The target is a Phage-Barnase-EndoU-ColicinE5/D-RelE like nuclease 3 domain-containing protein from Paenibacillus: MTSDRVIIGRVTEEVLSMLSLSYGEKEIVLWKDRIKYLDKHRADFSSDEAFEKHIKLIPQIIEKPDYVGLHPKGDSIQYIKRIDELMLVAVRISNNKNWAFRSSYPISQETFDTYIASGSVKRVDEDS

The starting binder is a 112-residue nanobody: EVQLVESGGGLVQAGGSLRLSCVASGITIGNYLQAWYRQPPGNERDWVATIVGSNTFYADSVKGRFTVSRDNAKNTLYLQMNSLEPEDTATYYCWDVRYNIWGQGTLVTVSS

Folding the sequences together gives this model.
């Protein structure tokens, strides 16, 4: 690896349109420094094996999410997919050319129900 | 061409109330996501409240005291601030996620 970052996905026109955002498509980058922040969520998983499994699936969550939404602060896109647990991937919105991976962690059913009831996330109806 | 202009800030004693306004031009506030942020002296901007569609969200520090609302006929976003505390002293900004645009800010100073 010869750079400080890895491209892990793309914020597509479809997702941008669903969220009423006035940007062009963005590549999503994972900065090496951010990998260490993922470890703060290790305890949120039932085991280290569950953590490692879900972290490897982050690109798939971005590519084929079950739900997308905006964080209530408006500063991140949230991608949600059920694997073994409900996994959330947060991507930071900015004026930069590429948008940055922010964090990923499991969410409780209670948190997810709150997001649905508030309208902060929307089901992705399209299957490829 | 797109502008957000905050007003209604000022000096108020602890326990008092203020209502901030944010008038938009060049865009329609509509049902999209707008937020209030604040920047305390010498600190970074902190999120305060969001309105999107009919839903509202608040930072824990202002829950129960602040209310965000909007009037689409006037293209205006509001922040009603009650039970103000000295820790609420900051420059308050409105923000629209679609274009990532900020207003110029309005200063609120809460004295004890």
């Amino acid at each position: 690896m010869t750079s400080d970052r890895v491209i892990i996905g793309r914020v597509t026109e479809e997702v941008l349109s669903m969220l009423s955002l006035s940007y062009g498509e963005k590549e999503i980058v994972l900065w090496k420094d951010r990998i260490k922040y993922l470890d703060k969520h290790r305890a949120d998983f039932s085991s280290d094996e569950a953590f490692e499994k879900h972290i490897k699936l982050i690109p798939q969550i971005i590519e084929k999410p079950d739900y997308v939404g905006l964080h209530p602060k408006g500063d991140s896109i949230q991608y949600i997919k059920r694997i073994d647990e409900l996994m959330l991937v947060a991507v930071r919105i900015s004026n930069n050319k590429n948008w940055a991976f922010r964090s990923s962690y499991p969410i409780s059913q209670e948190t997810f129900d709150t997001y649905i009831a508030s309208g902060s996330v929307k089901r992705v109806d399209e299957d490829s | 061409e797109v502008q957000l202009v905050e007003s209604g800030g000022g000096l108020v004693q602890a326990g008092g109330s203020l209502r901030l306004s944010c008038v938009a031009s060049g865009i329609t506030i509509g049902n999209y996501l707008q937020a209030w942020y604040r920047q305390p002296p010498g600190n970074e901007r902190d999120w305060v409240a969001t309105i999107v569609g009919s839903n509202t969200f608040y930072a824990d520090s202002v829950k129960g005291r602040f209310t965000v609302s909007r009037d689409n006929a006037k293209n205006t976003l509001y922040l009603q601030m009650n039970s103000l505390e000295p820790e609420d002293t900051a420059t308050y900004y409105c923000w629209d996620v679609r274009y990532n645009i900020w207003g110029q800010g309005t200063l609120v100073t809460v004295s004890s």

The site is mostly loops, around target residues L19 to Y23, L70 to D75, N95, and S118 to S120. Numbering is sequential along each chain, without an antibody scheme. From the binder's CDR1, Y32 and L33 meet target S20, L70 and G74, while framework Y37 and W47 hold target K73. CDR2 covers target P72 and S118, and CDR3 reaches target S20 to S22, G74 and N95.

Every structure here is predicted and every outcome computed, with nothing measured. Each round mutates the parent, the best binder so far.

Q: What does F to I at position 57, in CDR2, do?

A: Predicted binding is reduced. F57 rests against target P72 and S118, whereas the mutant cannot be placed reliably. Aromatic rings stack well on proline, which a branched side chain may fail to imitate.

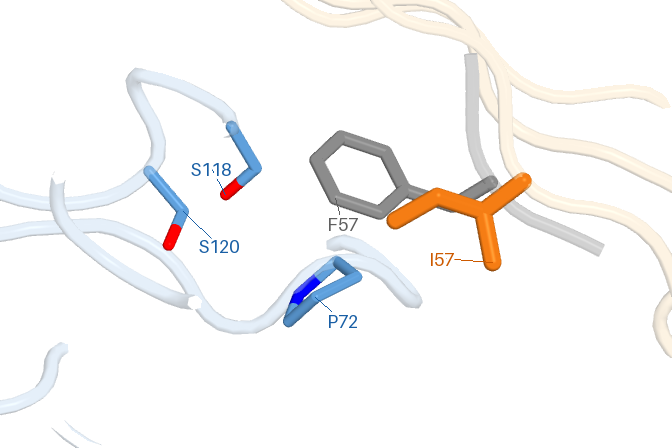
F to I at position 57, with the old side chain gray, the new one orange, and target P72, S118 and S120 blue. Throughout, dashed lines are the polar contacts of just the one model drawn; the text counts only contacts that most of the models share.

Q: What if L to E at position 33 accompanies F to I at position 57?

A: The pair is disfavored by the calculation. L33 lies against target L70 and G74, and no dependable pose emerges for the mutant. A carboxylate may suit that patch poorly, but I57 is already unfavorable alone.

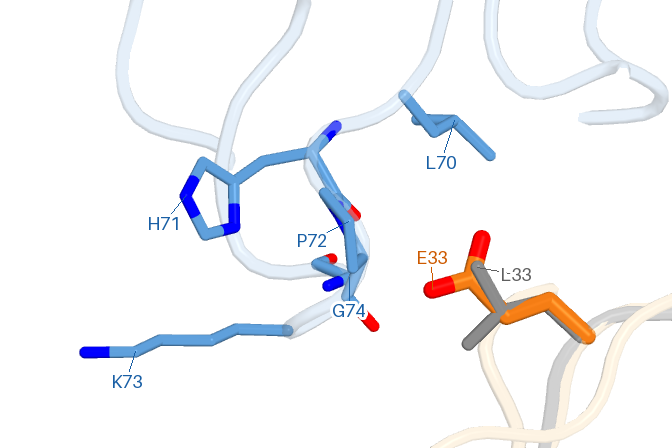
L to E at position 33, laid onto the parent's pose near target L70 and G74.

Q: How about N to M at position 55?

A: This is a poorer predicted binder, with an uncertain pose. N55 touches target S118 and hydrogen bonds to its backbone. Methionine lacks the amide for that bond, a plausible cause.

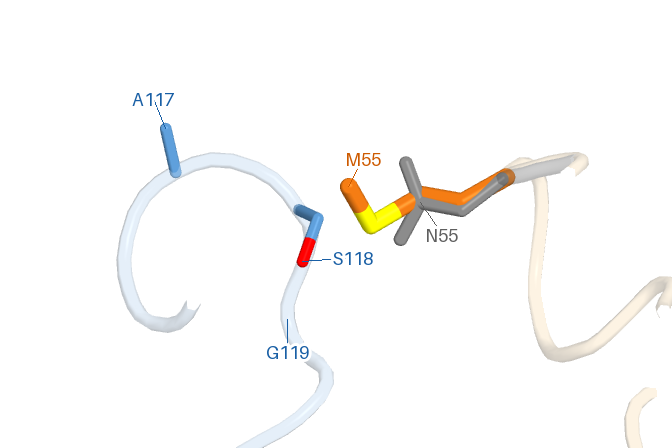
N to M at position 55, overlaid on the parent's pose beside target A117, S118 and G119.

Q: What follows from F to M at position 57 with N to Q at position 100?

A: The combination is computed to be unfavorable, and its placement is unclear. It removes the ring on target P72 and lengthens the side chain that hydrogen bonds to target N95. Either could be responsible.

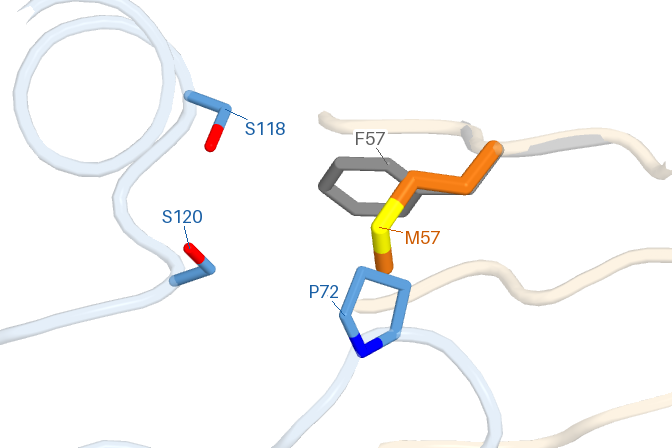
F to M at position 57, laid onto the parent's pose near target P72, S118 and S120.

Q: And N to W at position 100, in CDR3?

A: We expect a weaker binder. The mutant has no trustworthy pose, but a bulky indole probably cannot reproduce the small amide's hydrogen bond to target N95.

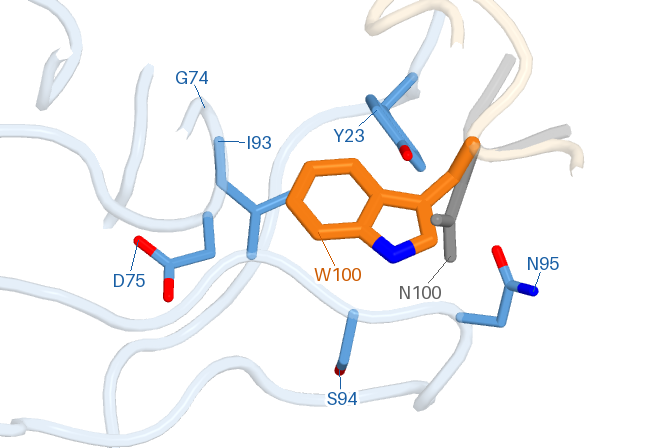
N to W at position 100, overlaid on the parent's pose near target Y23, D75 and N95.

Q: How does L to N at position 33 fare with F to Y at position 57?

A: Predicted binding is reduced, and the pose is unresolved. Both mutations add polarity where the parent has nonpolar contact, at target L70 and P72 respectively, but this round cannot separate them.

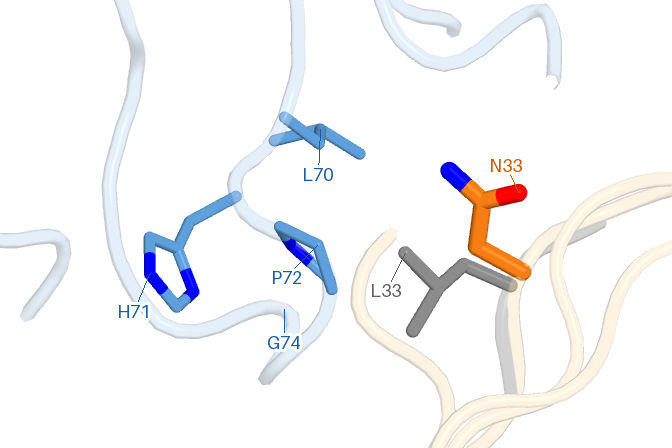
L to N at position 33, with target L70, P72 and G74.

Q: What happens with T to Y at position 50, in CDR2?

A: The calculation disfavors it and finds no convincing placement. T50 sits against target P72 and hydrogen bonds to its backbone. Tyrosine may be too long for such close quarters.

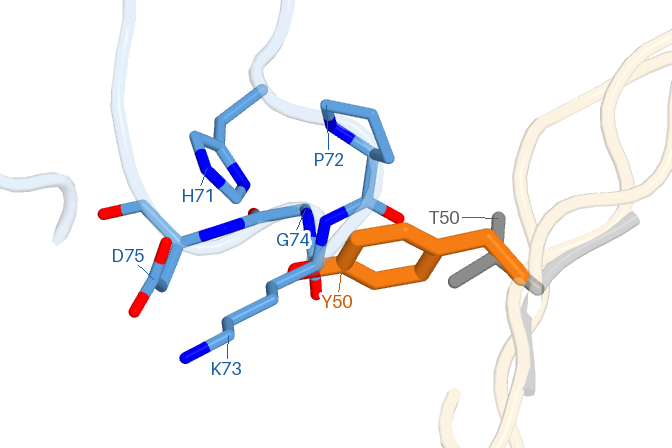
T to Y at position 50, laid onto the parent's pose along target H71 to D75.

Q: What about T to N at position 50?

A: This too is a poorer predicted binder without a settled pose. Asparagine is modest in size and can hydrogen bond, so the contact with target P72 seems to depend on threonine's particular geometry.

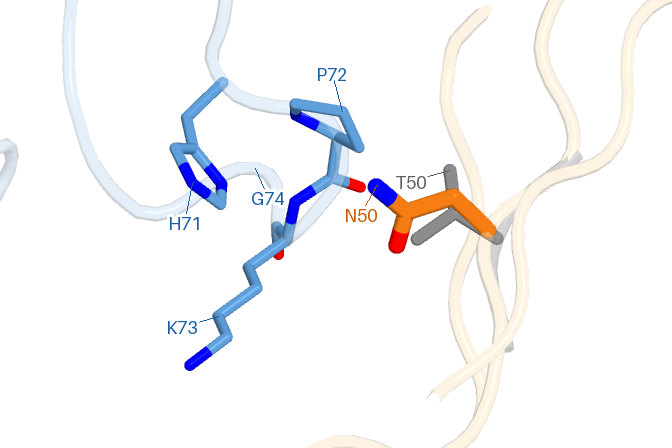
T to N at position 50, overlaid on the parent's pose along target H71 to G74.

Q: What comes of V to Q at position 52 with R to N at position 98?

A: Predicted binding is greatly improved, and this becomes the parent. V52 has no steady contact, while Q52 grazes target L19 and L70. R98 leans on target S20 and pairs backbone to backbone with S22. N98 instead hydrogen bonds to the backbone of target S20 and S22, touches L21, and bonds through its own backbone to Y23. A short amide may suit this exposed main chain, though neither mutation is tested alone.

Elsewhere, binder F57 gains target S120 and the V97 backbone bonds to target Y23, while binder N55 and Y99 release target S118 and S22, respectively.

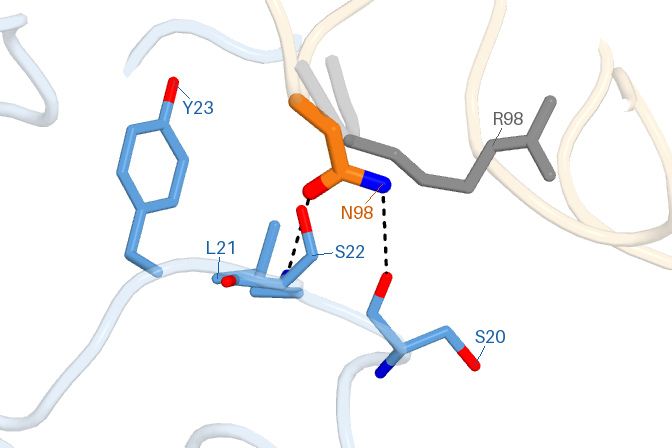
R to N at position 98, with target S20, L21, S22 and Y23.

Q: On this parent, what does L to R at position 33 do?

A: It is computed to be strongly unfavorable. Leucine's contact with target L70 and G74 gives way to an uncertain pose, suggesting that this parent cannot accommodate the long, charged side chain.

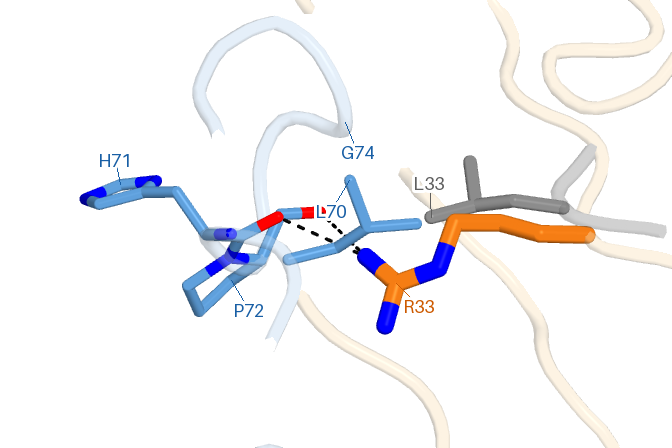
L to R at position 33, with target L70, H71, P72 and G74.

Q: How about V to I at position 97 with Y to N at position 99?

A: The mutant is expected to be a much weaker binder. In the parent, V97 touches target L21 and its backbone bonds to Y23, while binder Y99 only brushes target Y23 and N95. With no reliable mutant pose, the contacts do not explain so large a drop.

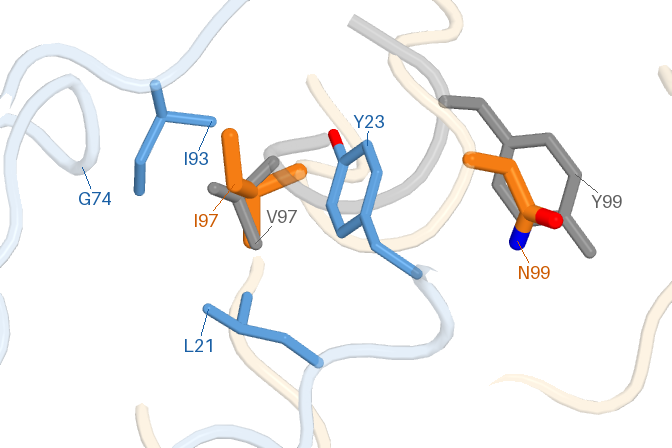
V to I at position 97 and Y to N at position 99, with target L21, Y23 and G74.

Q: What does F to Y at position 57 do alone?

A: Predicted binding is reduced. Y57 keeps target P72 and adds a hydrogen bond to the S118 backbone, but loses phenylalanine's close fit against S118 and S120. The bond apparently does not repay that loss.

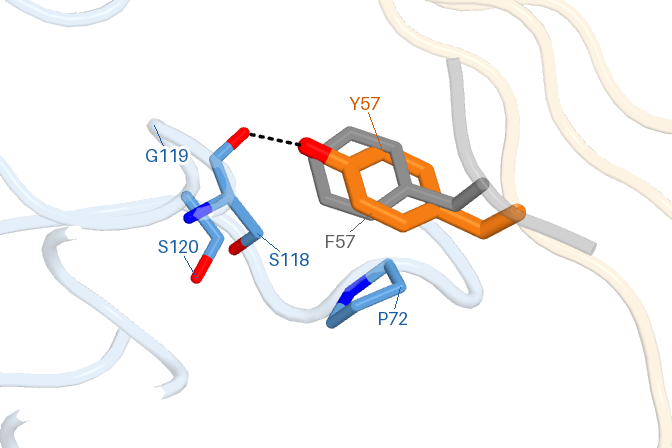
F to Y at position 57, with target P72, S118 and S120.

Q: What if Y to N at position 32 joins V to I at position 97?

A: The calculation favors the pair, and both carry forward. Y32 rests on target S20, which N32 scarcely reaches. I97 retains valine's contacts and extends to target L70 and G74, so its extra carbon may fill spare room. Yet I97 also appears in the disfavored pair with N99, so the accompanying mutation matters.

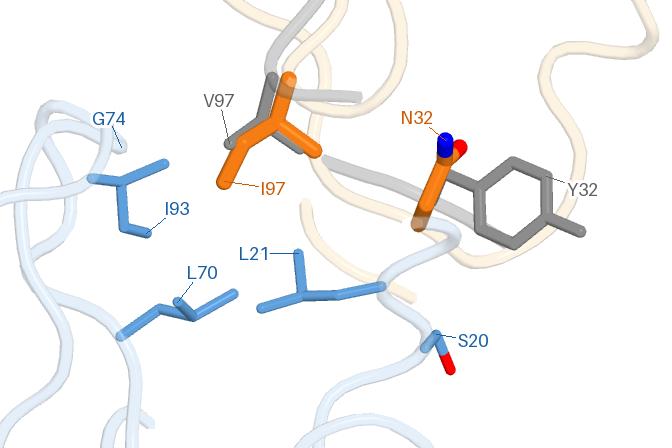
Y to N at position 32 and V to I at position 97, with target S20, L21, L70 and G74.

Q: What happens with Q to V at position 52 and I to V at position 97?

A: The result is a far poorer predicted binder, with no clear placement. These reversions remove the glutamine that skims target L70 and the isoleucine spanning target L21, L70 and G74. Their shares of the loss are unknown.

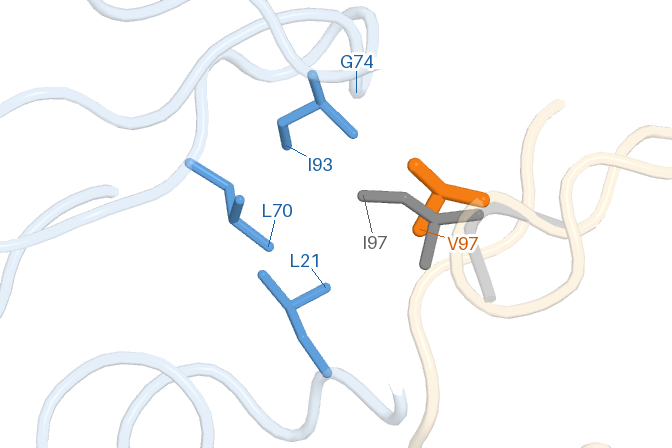
I to V at position 97, laid onto the parent's pose near target L21, L70 and G74.

Q: On the current parent, what does L to R at position 33 do?

A: Predicted binding is improved, giving a new parent. R33 keeps target L70, gives up G74 and hydrogen bonds to the L19 backbone. The pose shifts: binder Q52 bonds to the backbone of target G119, and binder N55 regains its hold on target S118. Meanwhile, binder F57 loses target S120, and binder I97 loses target L21 and Y23.

The parent on which this mutation is strongly disfavored differs only at positions 32 and 97, so N32, I97 or both presumably permit the new arrangement.

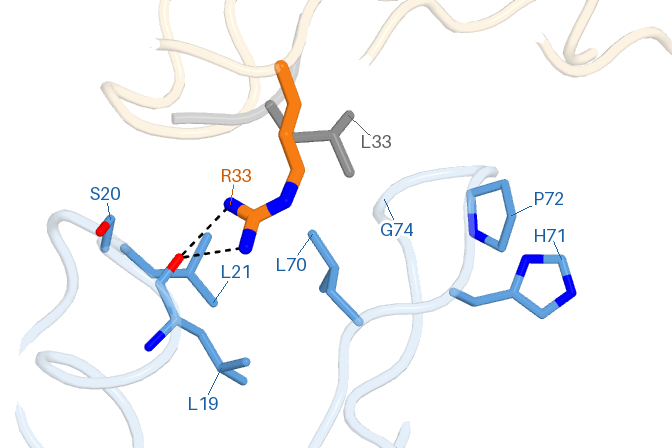
L to R at position 33, with target L19, S20, L70 and G74.

Q: How does N to Q at position 98 fare with Y to R at position 99?

A: It is heavily disfavored by the calculation. Q98 keeps asparagine's bonds to target S22, and also touches S20 and bonds to its backbone. R99, like Y99, hardly reaches target S22. Binder N100 gains a bond to target N95, while binder N55 loses its snug contact with target S118. These changes do not account for the large drop.

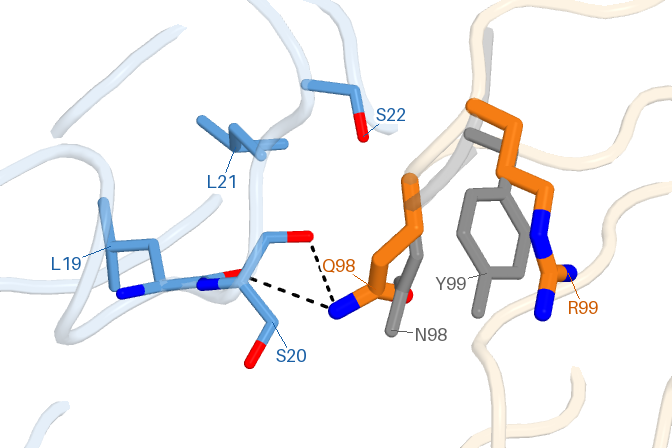
N to Q at position 98 and Y to R at position 99, with target L19 to S22.

Q: What about N to Q at position 100 alone?

A: Predicted binding is sharply reduced. N100 lies against target Y23 in this parent, and the mutant cannot be positioned with confidence. Since the amide remains, added length is the likely difficulty, consistent with the tryptophan result.

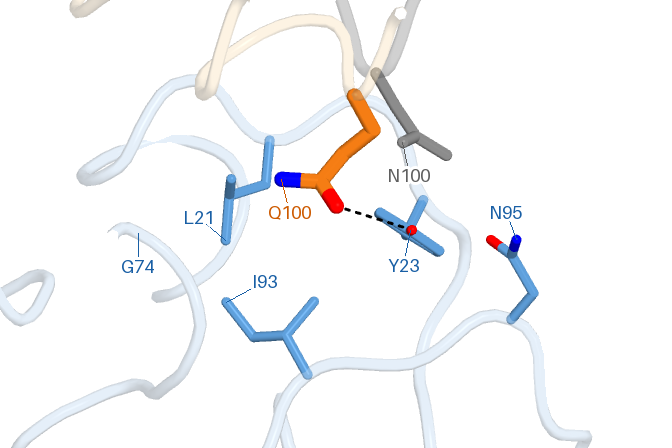
N to Q at position 100, with target Y23, G74 and N95.

The best design overall carries N32, R33, Q52, I97 and N98, has a confidently modelled interface, and is a far better predicted binder than the start: EVQLVESGGGLVQAGGSLRLSCVASGITIGNNRQAWYRQPPGNERDWVATIQGSNTFYADSVKGRFTVSRDNAKNTLYLQMNSLEPEDTATYYCWDINYNIWGQGTLVTVSS

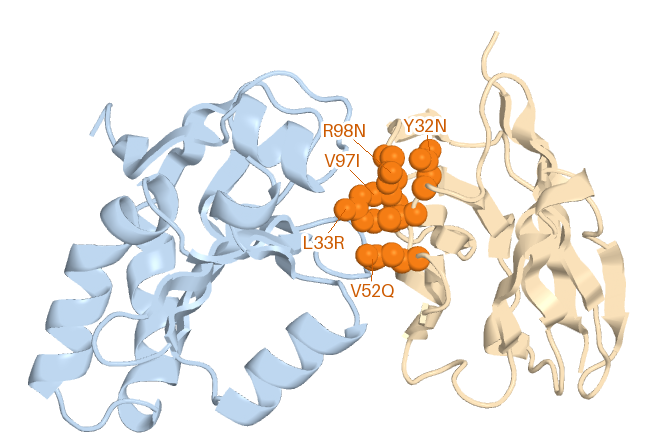
The final complex, with the target pale blue, the binder pale orange, and side chains changed from the start as orange spheres.

Against this target, the predictions favor hydrogen bonds to exposed backbone, supported by close packing. Binder R33, Y37, T50, Q52 and N55 bond to the main chain of target L19, K73, P72, G119 and S118, respectively, and binder N98 pairs its backbone with target S22. Nonpolar support comes from binder F57 on target P72, W47 on target K73, and W95 and I97 on target G74, although binder positions 37, 47 and 95 are never varied.

The calculations prefer threonine at 50, phenylalanine at 57, and short amides at 55 and 100. They favor Q52 with N98 and N32 with I97 as pairs, and arginine at 33 only once the latter pair is present. They argue against enlarging positions 50 or 100, replacing the amide at 55 with methionine, altering the ring at 57, or assuming that an extra hydrogen bond means better predicted binding.